Student: A glutamine near the end of a helix, cradled by a nanobody's CDR2 loop, marks this site on bacterial 4-hydroxybenzoyl-CoA thioesterase.

The target is: MSEPRPQPGRRADFLHFHAIPTRWMDNDVYGHVNNVVYYSWFDTAVNHYLVQQGALDIEHGEVIGLVIETQCNYFASVAFPDLIEVGVRVAHLGRSSVRYELGIFKAGEESAAARGHFVHVYVDRASRRPVALPEALRAALMPLTLLMPG

The starting nanobody is: ELQLVESGGGLVQAGGSLTVSCAASGFALSNYATGWSRQAPGKERELVAAILILGILTYADTVKGRFTISRDNAKNTLYLQMNSLKPEDTAMYYCAKFAPNSGPEANYWGQGTQVTVSG

Computed backbone of the complex, before any changes:
């Protein structure tokens, strides 16, 4: 069965939001935010949430997330000086892996300008072998696992 | 001199209620992810409930709807209200300061308080 055509979705599809102002240098030569910047917004929103909740200490944590897959679909352009809001949901919370679903919204708009996902595999920093999600990470991510459609 | 001291465990009949508490010293509960894990004999320790720095609460599926975690920042005390207790809830309950993105050996654990649910 072919996959359904990607849909922009709505704010209600997401459980956590992080606001990011666009930057002057985000615009490419065509006057819109370059698509590679969107991936930086995904990382920023997720990791900022984890730091704020006490689930991630960048300097000292022994377990780190490695991105093994990322993808984004684009529905509308964004440009400086737009304020964007990144919606975050956890689509799958595994033993060592997490699939995040992300939506990029311009402030005040209900339909996403872009939607994507990435997959983290959590590994021991030194050995790089997969390990079970630490309690703080699991605790921070479980509330974002609301199942759709509902 | 970081300390976590659990209290309030005991024997309770199935369907009953119990509150366990954890007095913290040496750090502020509000600055860390904290919560409760439990370990039954012969089983691995499992997360029961947690409260994150900004107040997000999480619960294991097996206790959701029956247990409530809360925190009193003025008393620096963490609570777990356990209702509708089942024999399967019998375990040593540990209060924890959870280390960010680290294995369980990096957490700070209390000594535990025993909860026994008789059927």

How do they meet?

Tutor: Every structure and binding change here comes from computation on predicted interfaces, without measurement. Numbering runs sequentially along each chain, making that glutamine Gln53. The binder's CDR2 lies between it and the target helix bearing Ala139, while CDR3 meets the target's stretch from Ala55 to Val63.

Student: Is the binder mutation pair Leu54→Arg/Asn101→Pro enhancing, neutral or detrimental for affinity?

Tutor: Strongly detrimental, by prediction. Asn101 originally makes backbone hydrogen bonds with target Ala55, Glu62 and Val63, while Leu54 rests against target Gln52 and Gln53. Proline lacks a backbone NH and could disrupt that network, but the variant cannot be placed reliably, and either mutation may be responsible.

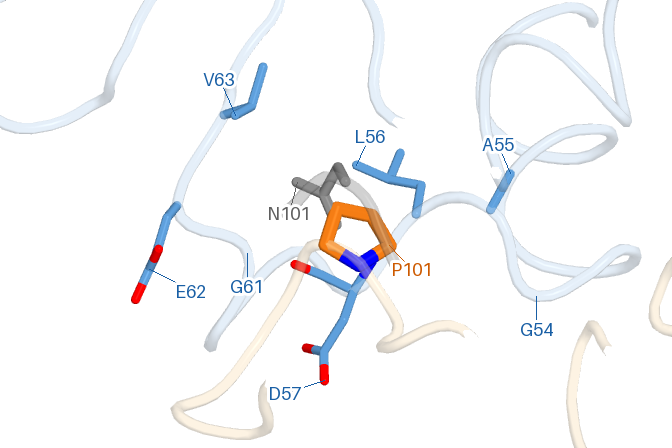
Asn101→Pro laid onto the earlier pose near target Ala55, Glu62 and Val63, with the old side chain gray, the new orange and target residues blue. Dashes in these pictures mark polar contacts in a single prediction; the text goes by what most predictions agree on, which may be fewer bonds.

Student: Does Asn101→His help, hurt or do neither?

Tutor: It is predicted to hurt badly. No dependable binding arrangement emerges. Asparagine nestles against target Leu56, Gly61 and Leu137 and hydrogen-bonds to the backbone of target Asp57 and Val63, so a bulkier ring probably cannot stand in for its small amide.

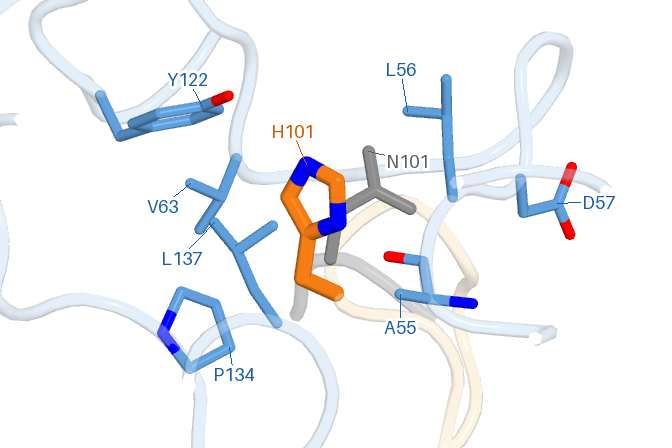
Asn101→His with target Leu56, Asp57, Val63 and Leu137.

Student: After Gly55→Ile/Thr58→Val, does the nanobody bind more or less avidly?

Tutor: Far less avidly, the model suggests. Valine keeps threonine's contacts with target Ala139, Met142 and Pro143, and binder position 55 has no steady contact either way. However, binder Ile53 loses its backbone bond to target Gln53, and binder Ile56 leaves target Tyr49 and Gln53. Replacing the flexible glycine may distort CDR2, though this trial doesn't isolate it.

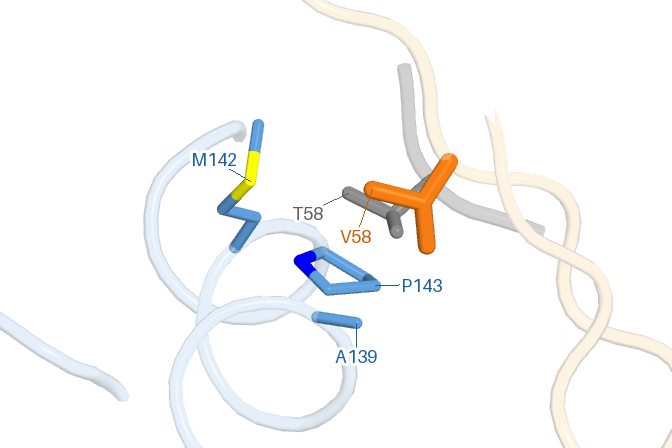
Thr58→Val with target Ala139, Met142 and Pro143.

Student: Would Leu52→Ala/Asn101→His be a gain or a loss?

Tutor: A large predicted loss. Leu52 spans target Gln53, Ala139 and Ala140, a reach alanine lacks, but the new contacts are too uncertain to read. Histidine at 101 already fares badly alone, so alanine's share is unknown.

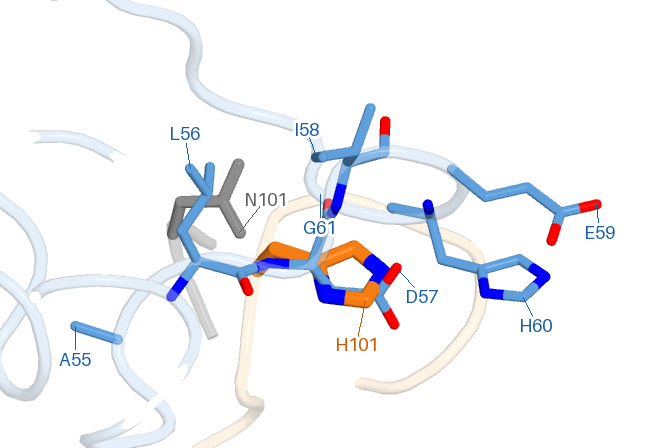
Asn101→His laid onto the earlier pose near target Ala55, Leu56, Asp57 and Gly61.

Student: How does Leu54→Arg/Pro104→Gly compare with the working design, still our starting sequence?

Tutor: It is expected to underperform by a wide margin. Leu54 ordinarily lies against target Gln52 and Gln53, whereas Pro104 only grazes target Glu135. Arginine adds charge and glycine may loosen CDR3, but without a trustworthy pose the cause stays open.

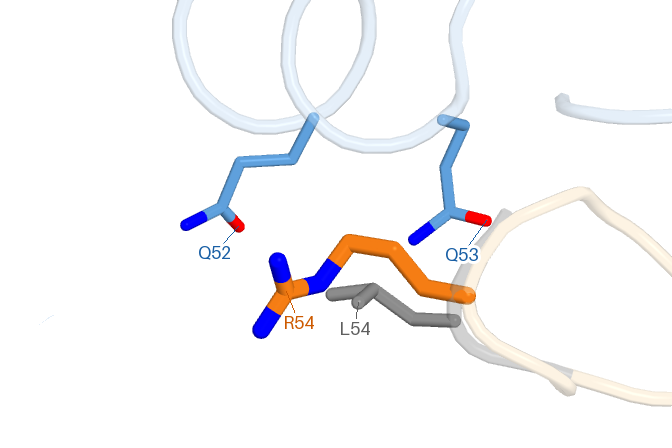
Leu54→Arg with target Gln52 and Gln53.

Student: Could Phe98→Tyr/Gly103→Glu boost binding?

Tutor: No, predicted binding stays level. Either aromatic ring sits against target Glu135 and Ala136. Where glycine merely brushes target Glu62 and Val63, glutamate reaches target Val131 but approaches the target's negative Asp124, so packing and repulsion may cancel.

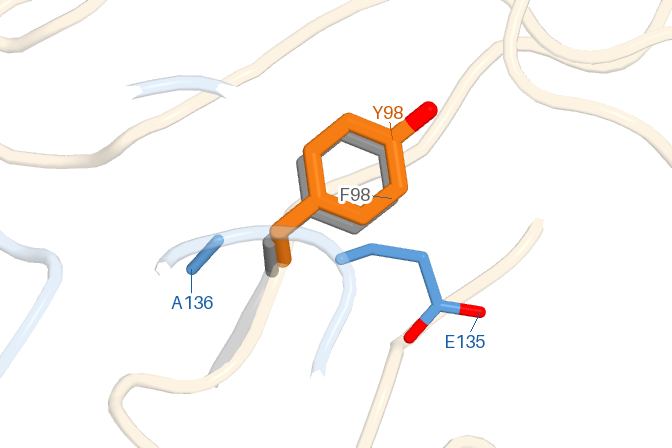
Phe98→Tyr with target Glu135 and Ala136.

Student: How would you classify Phe98→Tyr/Glu105→Pro?

Tutor: Neutral, as computed. Tyrosine again preserves the ring's contacts. Proline removes a negative charge near target Glu62 but makes no lasting contact itself.

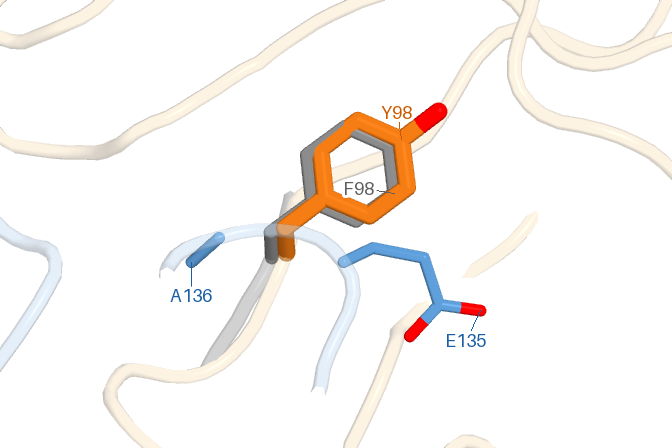
Phe98→Tyr beside target Glu135 and Ala136.

Student: Rate Glu105→Lys: helps, hurts or neutral?

Tutor: Neutral in the prediction. Reversing the charge might seem a way to attract target Glu62, yet lysine never settles against it. The original repulsion probably costs little, and the starting sequence remains the working design.

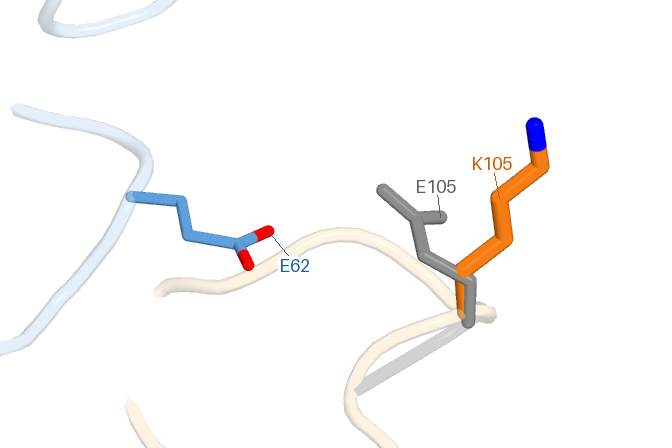
Glu105→Lys with target Glu62.

Student: After Thr58→Ser, is binding tighter or weaker?

Tutor: Tighter, by prediction, and this becomes the working design. Serine gives up contact with target Met142, stays against target Ala139 and Pro143, and adds a hydrogen bond to the Ala139 backbone. Shedding threonine's methyl group plausibly lets the hydroxyl turn toward the helix.

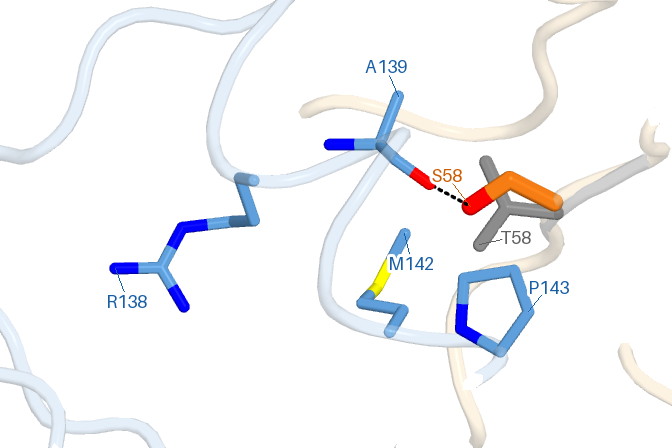
Thr58→Ser with target Ala139, Met142 and Pro143.

Student: Is Ile56→Thr/Ser58→Asn a gain or a loss?

Tutor: A heavy computed loss. Thr56 trades isoleucine's packing against target Tyr49 and Gln53 for a hydrogen bond to Gln53, while Asn58 lacks serine's bond to target Ala139. Binder Leu47 and Phe98 also lose contact with target Ala139 and Ala136, respectively, and binder Leu54 loses its bond to Gln53. Together the mutations seem to unseat the nanobody.

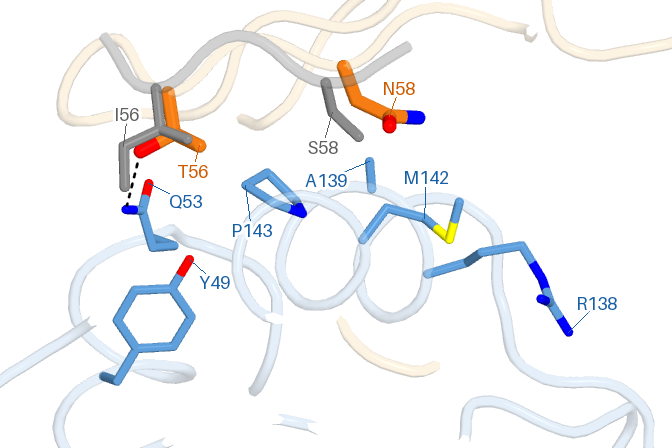
Ile56→Thr/Ser58→Asn with target Tyr49, Gln53, Ala139 and Pro143.

Student: How does Leu52→Gly/Leu54→Arg measure up to the working design?

Tutor: It falls far short in the model. Glycine abandons leucine's contacts with target Ala139 and Ala140 and scarcely reaches target Gln53. Arginine hydrogen-bonds to target Gln52 but lets go of Gln53, as does the backbone of binder Ile53. The pair probably undermines CDR2's hold on that glutamine.

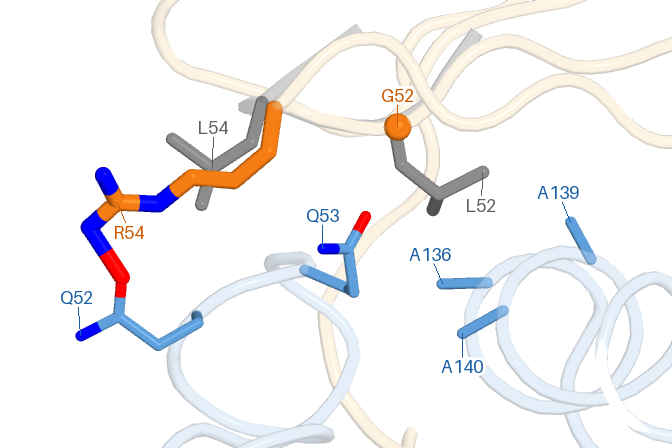
Leu52→Gly/Leu54→Arg with target Gln52, Gln53, Ala139 and Ala140.

Student: Could Ile53→Val/Ala106→Lys strengthen binding?

Tutor: Yes, it is predicted to, and both mutations join the working design. Valine keeps isoleucine's backbone bond to target Gln53 and its packing against target Gln53 and Gly54. Lysine forms a salt bridge with target Glu62, which alanine hardly reaches, although binder Ser102 loses its packing there. The bridge is a plausible cause, but neither mutation is tested alone.

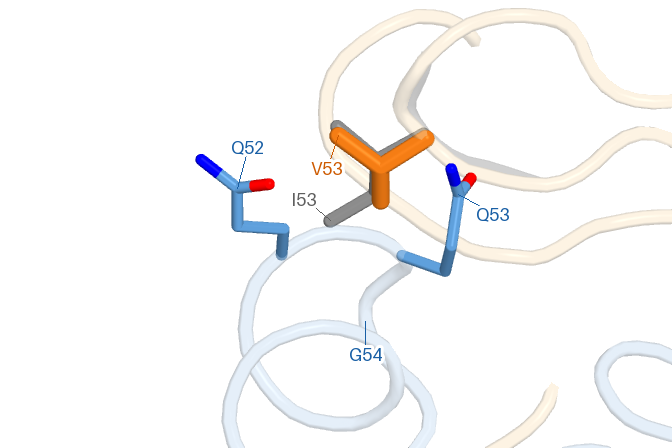
Ile53→Val with target Gln52, Gln53 and Gly54.

Student: Is Leu54→Gln enhancing, neutral or detrimental?

Tutor: Neutral for modelled affinity, so leucine stays. Glutamine retains the packing against target Gln52 and Gln53 and the hydrogen bond to Gln53. That bond uses the binder's backbone, which may explain why an uncharged side chain of similar size serves equally well.

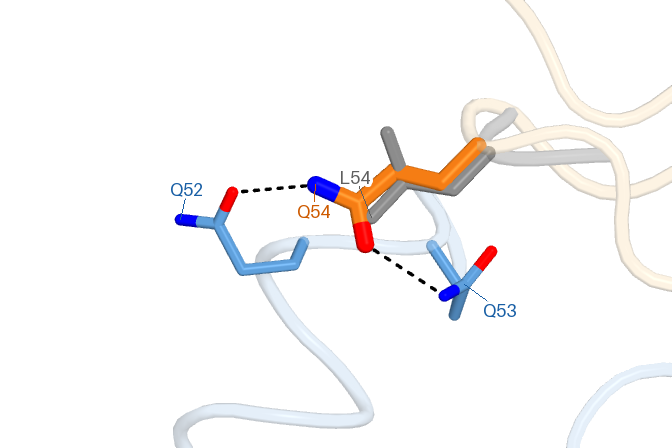
Leu54→Gln with target Gln52 and Gln53.

Student: Does Ser58→Thr/Ser102→Ala help, hurt or change nothing?

Tutor: It hurts greatly, according to the prediction. Restoring threonine removes the hydrogen bond to target Ala139, consistent with the earlier trial. Binder position 102 touches the target only lightly either way, but binder Leu47 parts from target Arg138 and Met142, and binder Asn101 from target Leu137. Both mutations may contribute.

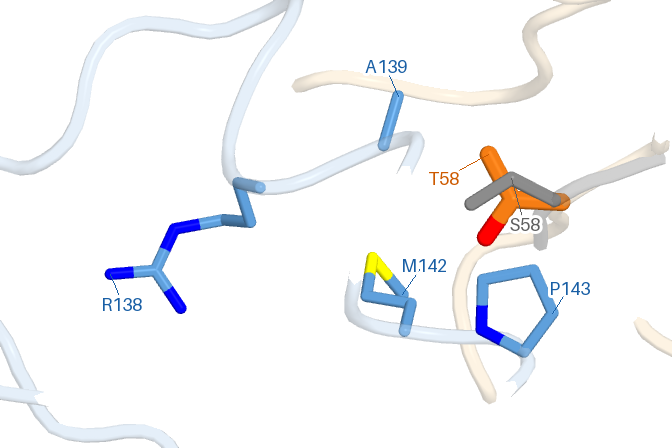
Ser58→Thr with target Arg138, Ala139, Met142 and Pro143.

Student: With Ala33→Val/Lys106→His, does the nanobody bind more or less avidly?

Tutor: More avidly, the model suggests, so the working design takes both. In CDR1, valine rests on target Gly54 and Ala136, which alanine only skims, probably filling a small gap. Histidine stays against target Glu62, replacing the salt bridge with a hydrogen bond. Their contributions cannot be separated.

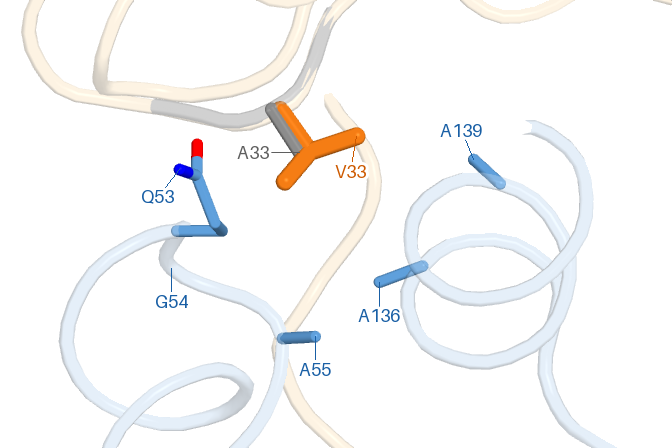
Ala33→Val with target Gln53, Gly54 and Ala136.

Student: Would Ile56→Val/Tyr59→His be a gain or a loss?

Tutor: Neither, as predicted, and the working design stands. Valine keeps target Pro143 but no longer reaches target Tyr49 or Gln53, suggesting those contacts are dispensable here. Either residue at binder position 59 just grazes target Met142.

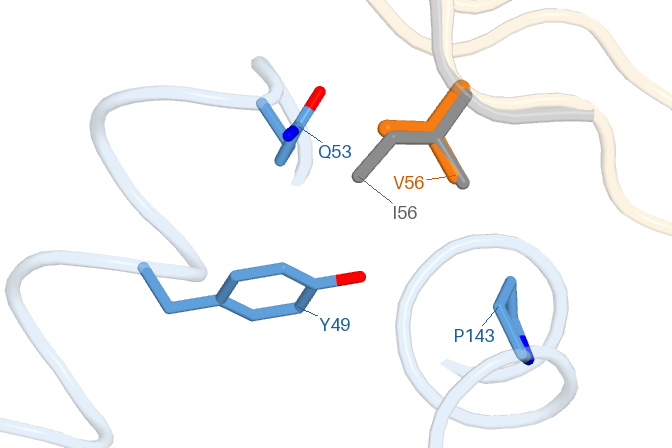
Ile56→Val with target Tyr49, Gln53 and Pro143.

Student: Which design comes out best overall?

Tutor: The one carrying Ala33→Val/Ile53→Val/Thr58→Ser/Ala106→His. Its predicted binding is far better than the start's, and its interface is modelled with confidence.

Its sequence is: ELQLVESGGGLVQAGGSLTVSCAASGFALSNYVTGWSRQAPGKERELVAAILVLGILSYADTVKGRFTISRDNAKNTLYLQMNSLKPEDTAMYYCAKFAPNSGPEHNYWGQGTQVTVSG

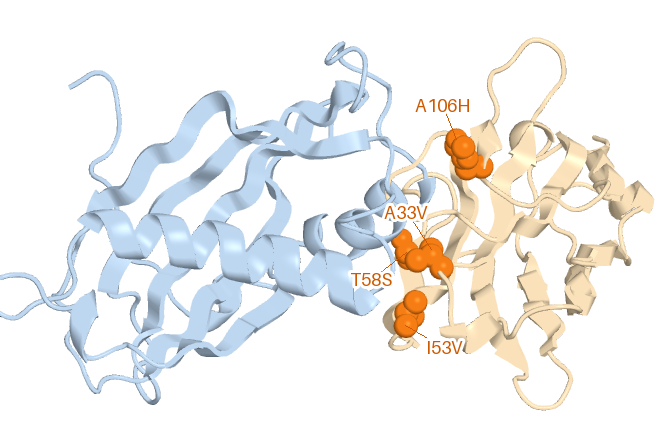
The whole final complex, with the target pale blue, the binder pale orange and side chains that differ from the start as orange spheres.

Student: So what does this target want from a binder?

Tutor: In CDR3, the predictions favor Asn101, bonded to the target's backbone, and an aromatic ring at 98 against target Glu135 and Ala136. In CDR2, they favor Leu52 spanning the helices, backbone bonds from positions 53 and 54 to target Gln53, a hydrophobic residue at 56, and the small hydroxyl of Ser58 beside target Ala139. They also favor binder Val33 and a lysine or histidine at 106 reaching target Glu62, though that evidence comes from paired mutations.

They offer no reward for merely removing the charge at binder position 105. They argue against histidine at 101 and, less directly, against proline there, arginine at 54, shrinking Leu52, or enlarging Gly55 or Ser58.